A phenylalanine on one of the target's strands sits at the middle of this site, between a hydrophobic patch and a pair of arginines. The target is a chaperone DnaJ C-terminal domain-containing protein from Chloroflexota, possibly just one domain of it, and the binder is a 93-residue minibinder. All structures here are computed, and every effect rests on how a prediction rates the interface, with nothing measured.

Target sequence: MTVEAPVDLYTALLGGEVAVPTPRGASLMLKIPPETQNGKSFRFRLANKGMPKLNEPNAFGDLYARIRIVLPERLSKAEQELFQQLAALRKK

Starting binder: SNKNERILDSAMASIAFWAHHDGGTITQAQVEDILKSAGVDPKLAKKIAKRLDEIMKANGKKFSDKVFDEMYAVFEKLYGKWLRKNGLSLDDN

The two are predicted to dock like this:
């Protein structure tokens, strides 16, 4: 089962903490490294109080999350200028 | 929705993510920082990180599903023991 974790651009670039939604309603706080790419998937486990069934040891314990980077909207003039500067650094 | 269970789950998810990001490996220092960030007591985080690093070393410093399961079991045992010593548990709020 795969859940999607939305991450703002700055957290993906600089690292930080991301709320990962879970099927049980409570979010997990994921600490991600700098330069995390869009679409990155990872495995995690929810604590299992009832212990796994004999034939289904990880039926509800193992989940996958996928990062979805969310870009900022409605940029200010100053933000646009800073992004232009960042873009220029990557090119001439 | 037990806070202590969320700390365990959050820390293990972060460890797995970080190891995947770093080409299948994770350092003891990275594990310790992840544990502290998730809310684990700093002294306990250092102890657990050392034990989890021993699992990495025993598996050729290669993170895998097997390593994840071994780490989860050790972390759950040590963190659960620490919680009970402090009047808490993985099952309580």
């Amino acid at each position: 089962m795969t859940v999607e974790a939305p991450v703002d651009l700055y957290t993906a670039l600089l690292g930080g903490e991301v709320a990962v939604p879970t099927p049980r309603g409570a979010s997990l706080m994921l600490k991600i490294p700098p330069e995390t790419q869009n679409g990155k998937s990872f495995r995690f486990r929810l604590a299992n109080k009832g212990m796994p069934k004999l034939n289904e040891p990880n039926a509800f314990g193992d989940l996958y999350a996928r990062i979805r980077i969310v870009l900022p909207e409605r940029l200010s003039k100053a933000e646009q200028e800073l992004f232009q500067q960042l873009a220029a650094l990557r090119k001439k | 929705s037990n806070k202590n269970e969320r700390i365990l789950d959050s820390a293990m998810a972060s460890i797995a993510f970080w190891a995947h990001h770093d080409g299948g490996t994770i350092t003891q220092a990275q594990v310790e920082d992840i544990l502290k960030s998730a809310g684990v007591d700093p002294k306990l985080a250092k102890k657990i990180a050392k034990r989890l690093d021993e699992i990495m070393k025993a598996n050729g410093k290669k993170f895998s599903d097997k390593v994840f399961d071994e780490m989860y079991a050790v972390f759950e045992k040590l963190y659960g023991k620490w919680l009970r010593k402090n009047g808490l548990s993985l099952d309580d709020n």

That phenylalanine is the target's Phe42. The binder's helix 1 runs past it, hydrogen bonding to the backbone of the target's Met29, Lys31, Pro34 and Ala47, while helix 4 meets the target's Arg43 and Arg45. Each step mutates the incumbent, the best design so far.

We begin with D9F+D69S. The binder's Asp9, in helix 1, lies against the target's Leu28, Leu46 and Ala47 and hydrogen bonds to the Ala47 backbone; Asp69, in helix 4, forms a salt bridge with the target's Arg45. With both mutations in place, predicted engagement is far worse than the incumbent's, and the model cannot place the binder reliably. Two polar anchors go at once, so either could be responsible.

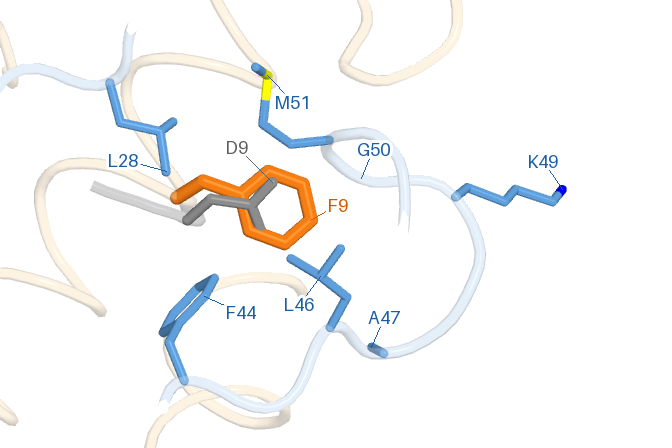
D9F, with the old side chain gray, the new one orange and target residues, including Leu28, Leu46 and Ala47, blue. Here and below, any dashes link polar atoms that lie close in one sampled model; the text goes by what most predictions agree on, which may be fewer bonds.

Next is F17M. The binder's Phe17, in helix 1, nestles among the target's Leu30, Ile32, Pro33, Thr36, Lys40, Phe42 and Ile67. The substitution reduces predicted affinity. Methionine retains Ile32, Pro33, Phe42 and Ile67, and its flexible chain may pay more to become ordered in this patch.

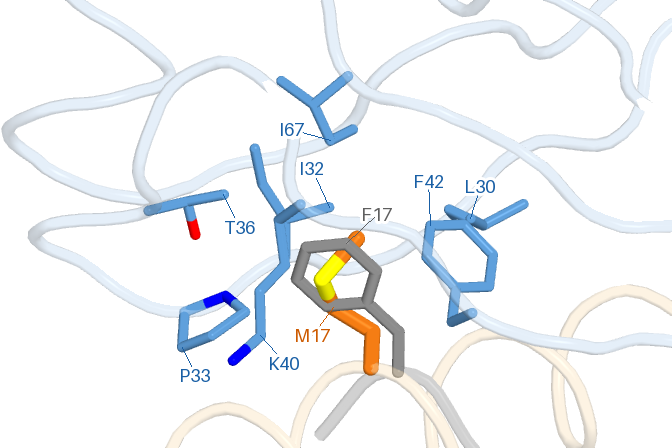
F17M among the target's Leu30, Ile32, Pro33, Phe42 and Ile67.

D9N swaps an amide for the carboxylate that bonds to the target's Ala47 backbone. This variant is expected to bind about the same, and the incumbent stays. Asparagine keeps that bond and the Leu46 contact, which suggests the charge is dispensable.

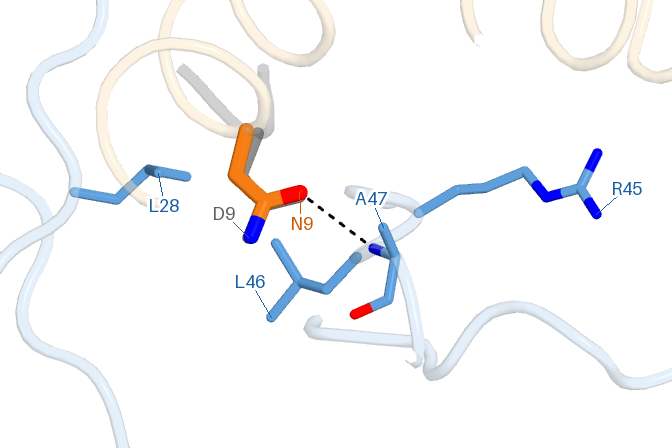
D9N beside the target's Leu28, Leu46 and Ala47.

D9I+S37R changes the same aspartate along with the binder's Ser37, in helix 2, which only grazes the target's Glu17 and Lys31. With this pair, modelled engagement is far worse, and no dependable pose emerges. Isoleucine's side chain, like phenylalanine's, cannot hydrogen bond to Ala47, a plausible common cause, though both come with a second mutation.

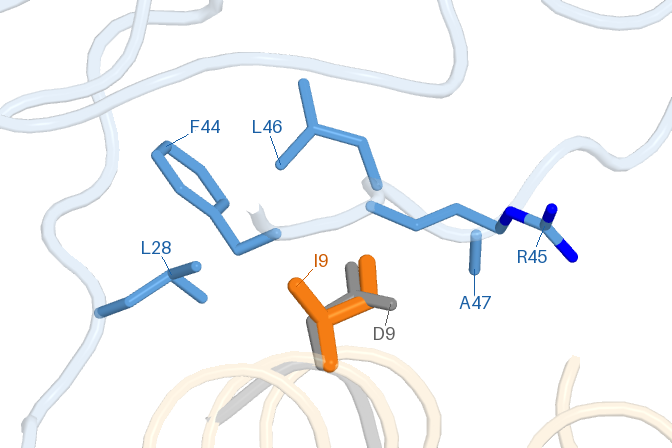
D9I laid onto the earlier design's pose, near the target's Leu28, Leu46 and Ala47.

R6Y+D91E alters two peripheral binder residues: Arg6 in helix 1 brushes the target's Ala26, Ser27 and Leu28, and Asp91 in a loop brushes its Lys49. The pair is neutral for predicted affinity and is not kept. Tyrosine rests on Ser27, Leu28 and Met29 and bonds to the Met29 backbone, while glutamate stays marginal. Extra contacts need not mean a better interface.

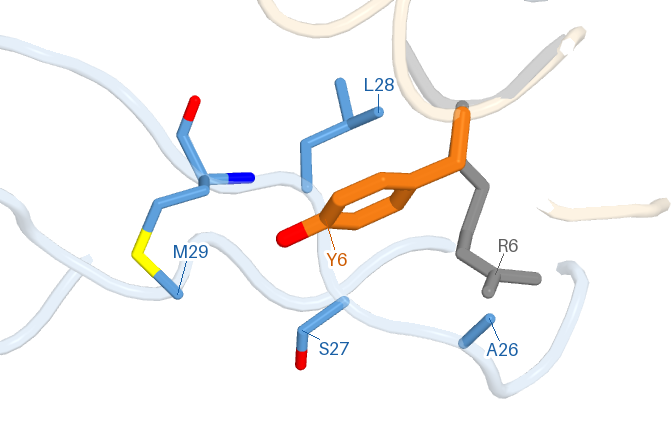
R6Y along the target's Ala26, Ser27, Leu28 and Met29.

F17R+D69R replaces the ring in the target's hydrophobic patch and the acid paired with its Arg45. Here the prediction is far weaker binding, with no trustworthy placement. One arginine would bury a charge and the other would face a like charge; either might suffice.

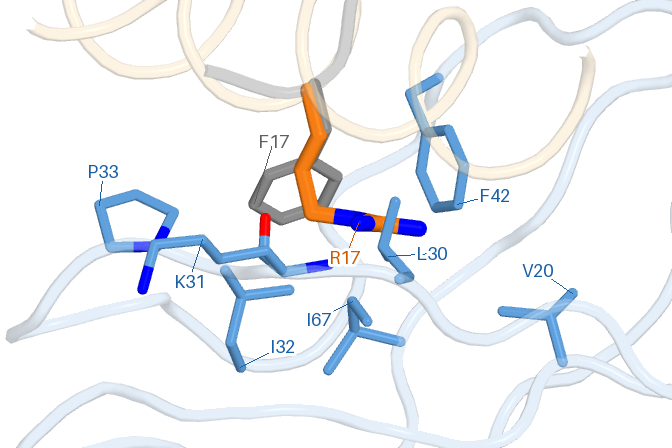
F17R laid onto the earlier design's pose, among the target's Leu30, Ile32, Pro33 and Phe42.

F68L shrinks a helix 4 ring that leans on the target's Arg43 and Arg45. With leucine there, the target is predicted to be engaged as well as by the incumbent, which remains. Only the Arg43 contact survives, so the ring's reach to Arg45 seems to add little.

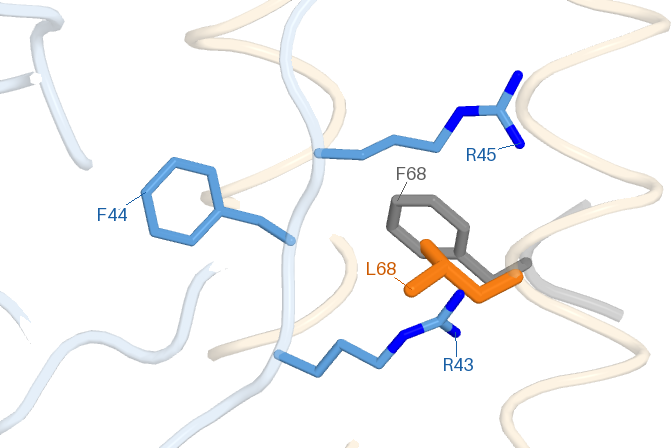
F68L next to the target's Arg43, Phe44 and Arg45.

E5V+F17L changes the binder's Glu5, which touches the target's Ala47 and Lys49 from helix 1, and revisits Phe17 beside the target's Phe42. The mutations enhance predicted affinity, making this the incumbent. Valine touches only Ala47, leucine contacts Ile32, Pro33 and Phe42, and the binder's Trp18 now reaches the target's Pro34. Leucine makes even fewer contacts than methionine, so lost contacts alone cannot explain the earlier result. Its compact shape may seat the helix better, but this step cannot separate it from the valine.

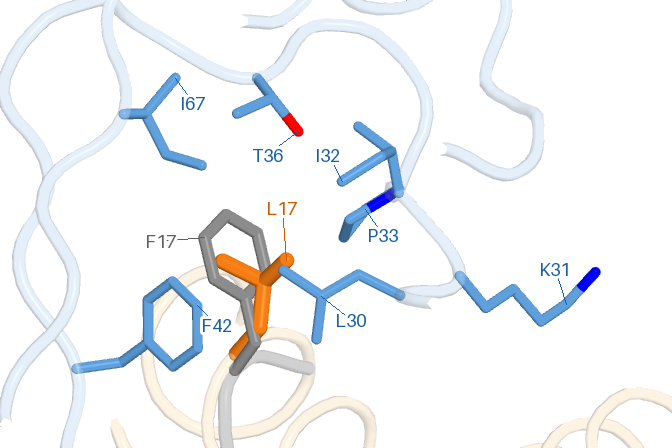
F17L among the target's Leu30, Ile32, Pro33 and Phe42.

S14Q lengthens a helix 1 serine that touches the target's Lys31 and bonds to its backbone. The variant is expected to bind far worse. Glutamine keeps both interactions, but the binder's Ser10 loses its hold on the target's Met29, and Trp18 loses Pro34. The longer side chain probably props the helix away from the strand.

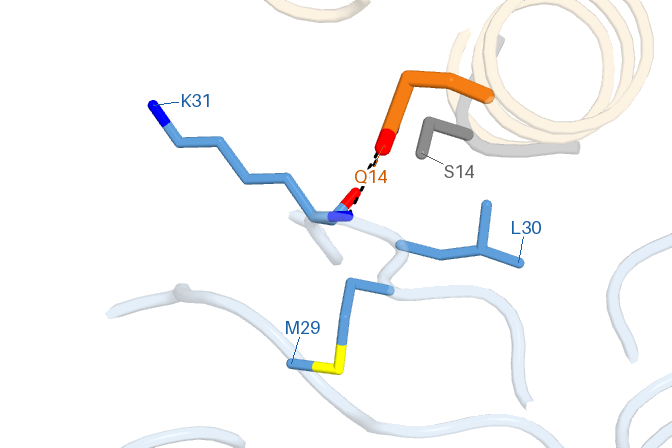
S14Q beside the target's Met29, Leu30 and Lys31.

V5E+D9E restores glutamate in place of the valine on the target's Ala47 and extends the aspartate bonded to that residue's backbone. With both in place, predicted engagement is better, and this becomes the incumbent. Glu5 regains the target's Lys49. Glu9 keeps Leu46 and the Ala47 bond, gives up Leu28, and forms a salt bridge with the target's Arg24. The added reach may help, although the reversion could contribute too. Leu17 carries forward, evidently without needing the valine.

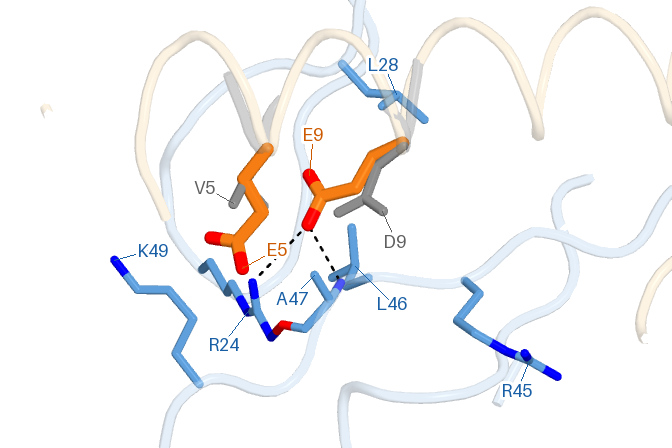
V5E+D9E near the target's Arg24, Leu46, Ala47 and Lys49.

S10N+I34F enlarges the binder's Ser10, bonded from helix 1 to the target's Met29 backbone, and Ile34, which skims the target's Lys31 from helix 2. The pair reduces predicted affinity. Asparagine keeps the bond and phenylalanine settles on Lys31, but the binder's Ser14 stops packing against that lysine. Crowding by either newcomer is possible.

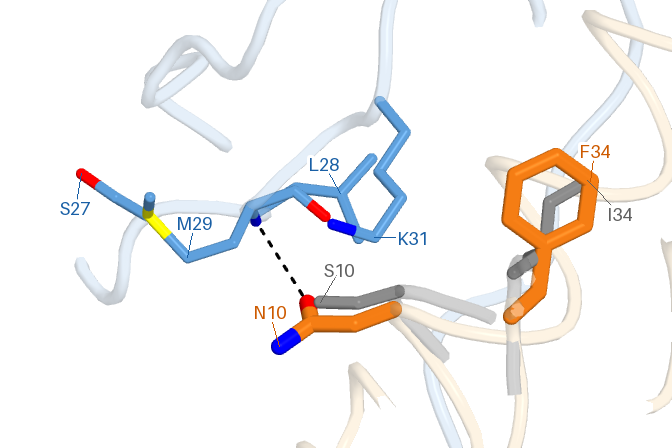
S10N+I34F with the target's Ser27, Leu28, Met29 and Lys31.

F63Y adds a hydroxyl to a binder loop residue with no sustained target contact. This one is expected to bind better and takes over as incumbent. The tyrosine also stays clear of the target. Elsewhere the binder's Asp65 packs against the target's Arg43, Glu5 pairs with its Arg24, and Arg6 comes near that same positive charge. The effect looks indirect, perhaps through the positioning of nearby helix 4.

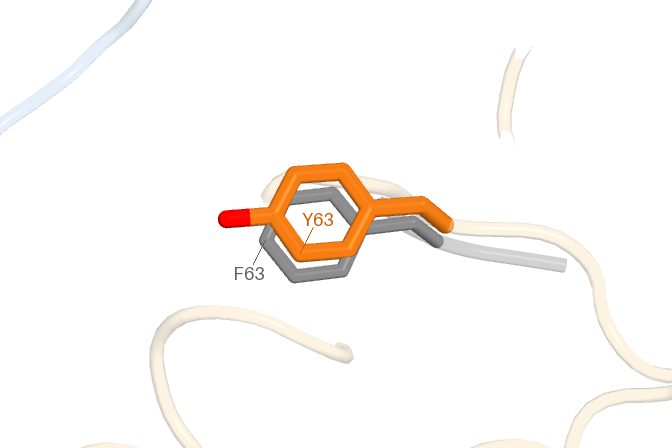
F63Y, with no target residue close enough to draw.

N4Y+L52F places aromatics in binder helices 1 and 3, where neither original residue holds a target contact. With them, modelled engagement matches the incumbent's, and they are dropped. Neither ring reaches the target, and the loss of the salt bridge between the binder's Glu5 and the target's Arg24 has no evident net cost.

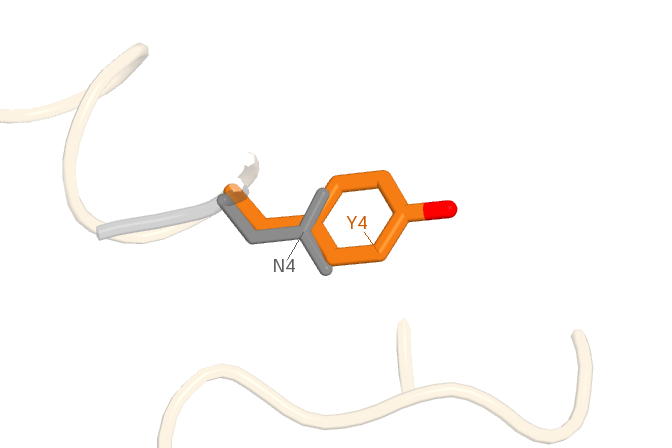
N4Y, with no target residue in range.

Q30E puts a charge on the binder's Gln30, in helix 2 and off the interface. The substitution is neutral for predicted affinity and is left behind. The glutamate makes no lasting contact. The binder's Glu5 and Glu9 both lose their salt bridges to the target's Arg24, and Glu5 pairs with Lys49 instead, so those bridges appear individually negotiable.

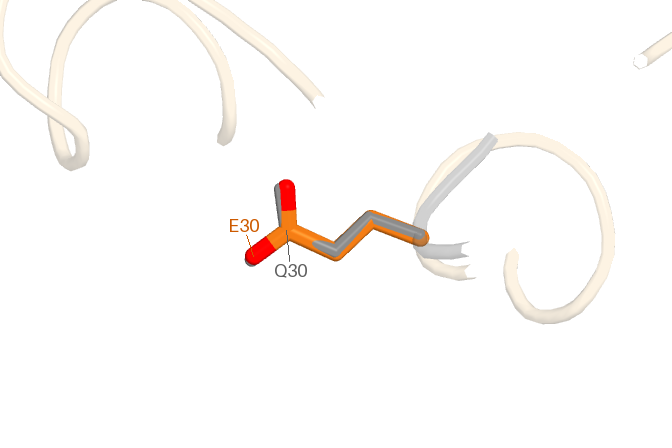
Q30E, with no target residue near enough to show.

G24L gives a side chain to a binder loop glycine that has no regular target contact. The variant is predicted to bind worse. Leucine stays off the target, and the contacts gained elsewhere, including a backbone hydrogen bond between the binder's His20 and the target's Lys40, do not explain the drop. The loop may need glycine's conformational freedom.

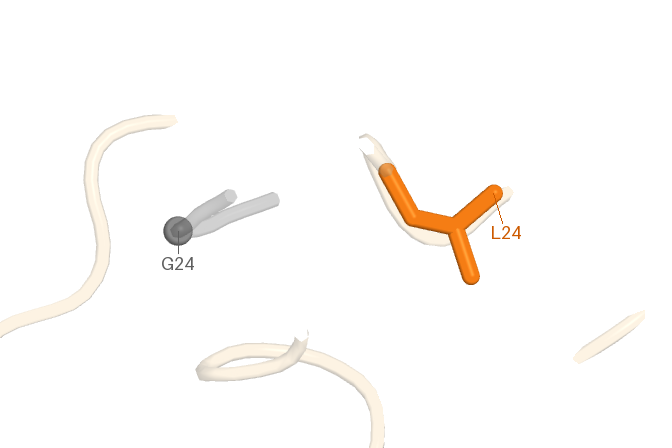
G24L, with the old binder laid onto the new pose and no target residue in range.

N4Y+Q30E combines mutations at two noncontacting binder positions already visited. Together they leave predicted engagement about where the incumbent has it, and neither is retained. Both remain off the target, and a new salt bridge from the binder's Asp91 to the target's Lys49 brings no apparent benefit.

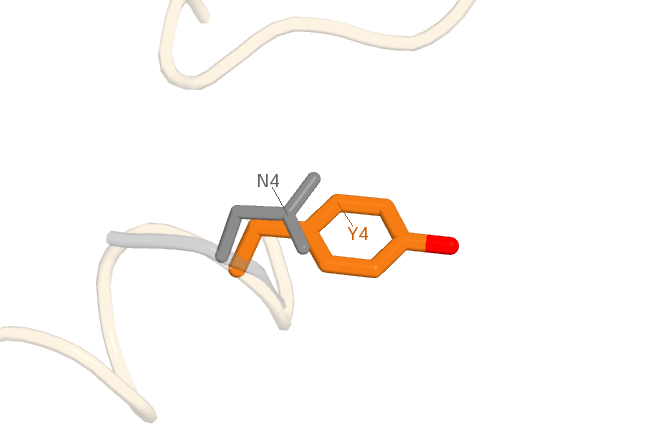
N4Y, with no target residue close enough to appear.

D91Y replaces that loop aspartate, which in the incumbent just grazes the target's Lys49 and Gly50. The substitution is neutral in predicted affinity, so the aspartate stays. Tyrosine lies against Lys49, but this fringe contact seems to count for little.

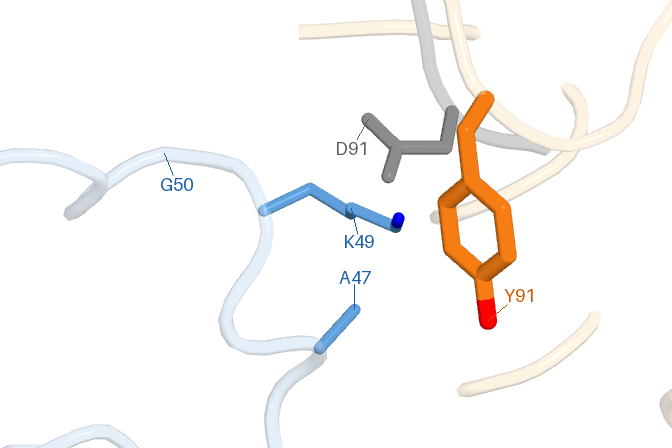
D91Y near the target's Ala47, Lys49 and Gly50.

S14E+H21R changes two helix 1 residues: Ser14, bonded to the target's Lys31 backbone, and His21, which rests on the target's Pro33 and bonds to the backbone of Pro34 and Glu35. Expected binding is far worse. Glutamate touches Lys31 without the hydrogen bond, arginine only skims the prolines, and the binder's Leu17 and Trp18 both lose the target's Ile32. This fits the idea that position 14 lacks room, though losing the histidine's bonds could matter as much.

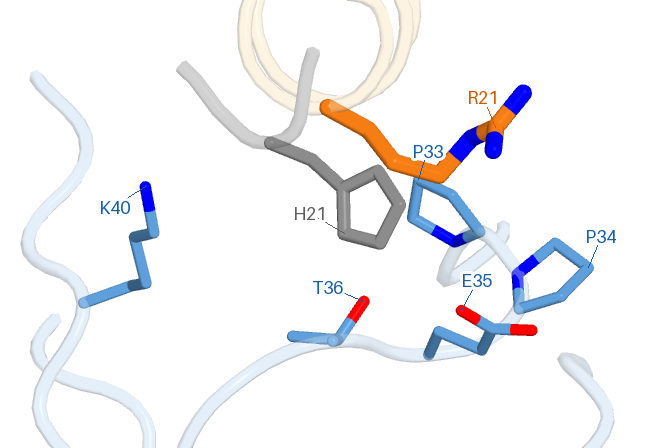
H21R beside the target's Pro33, Pro34 and Glu35.

A16V enlarges a helix 1 alanine that sits against the target's Phe42. With valine in place, predicted engagement is worse than the incumbent's. The Phe42 contact persists, but the binder's Asp65 stops packing on the target's Arg43 and Glu5 loses its bridge to Arg24. A beta-branched side chain may be too bulky here, and it also suits a helix less well.

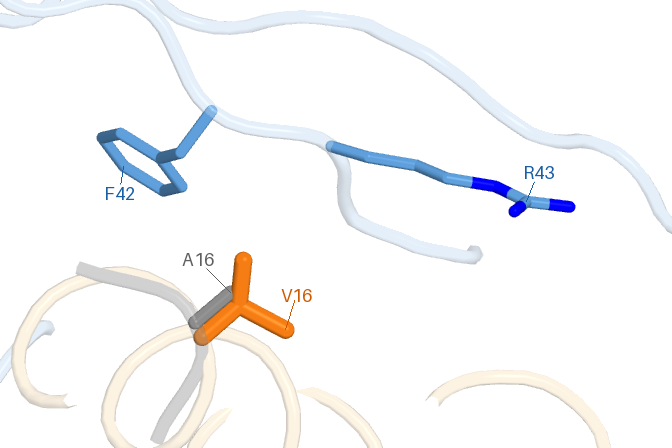
A16V against the target's Phe42 and Arg43.

The best design overall is the one from the F63Y step, which differs from the start by D9E+F17L+F63Y. It is predicted to bind far better than the starting binder, with a confidently modelled interface.

Final binder: SNKNERILESAMASIALWAHHDGGTITQAQVEDILKSAGVDPKLAKKIAKRLDEIMKANGKKYSDKVFDEMYAVFEKLYGKWLRKNGLSLDDN

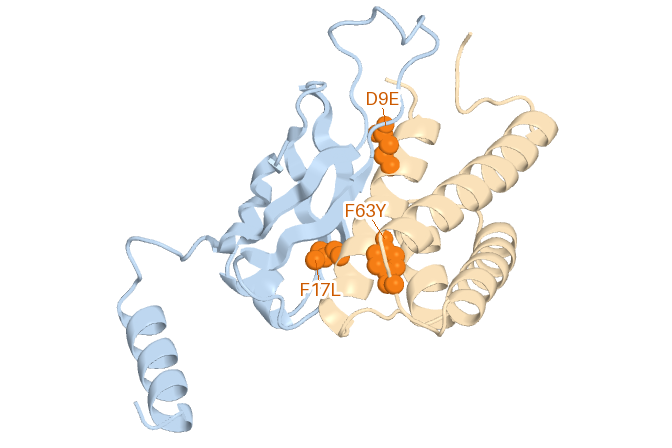
The final complex, with the target pale blue, the binder pale orange and side chains that differ from the start as orange spheres.

For this target, the predictions favor a helix lying close along the strand that carries Met29 and Lys31. That means small serines at binder positions 10 and 14 to bond to its backbone, and alanine at 16 against the target's Phe42. Position 17 wants a hydrophobe for the target's Leu30, Ile32, Pro33 and Phe42: the best design has leucine, and methionine trails phenylalanine. The binder's Trp18 and His21 cover the target's Pro33 and Pro34. Position 9 favors a polar side chain that bonds to the target's Ala47 backbone, with glutamate also able to reach Arg24.

On helix 4, the favored design keeps Asp65 and Asp69 opposite the target's Arg43 and Arg45, though neither acid is tested alone, and position 68 accepts phenylalanine or leucine. In the binder's loops, the predictions prefer tyrosine at 63 and glycine at 24. They argue against bulk at 14 or 16 and, less firmly because those mutations come in pairs, against hydrophobes at 9 and arginine at 17, 21 or 69. Adding aromatic contacts at the rim brings no predicted gain.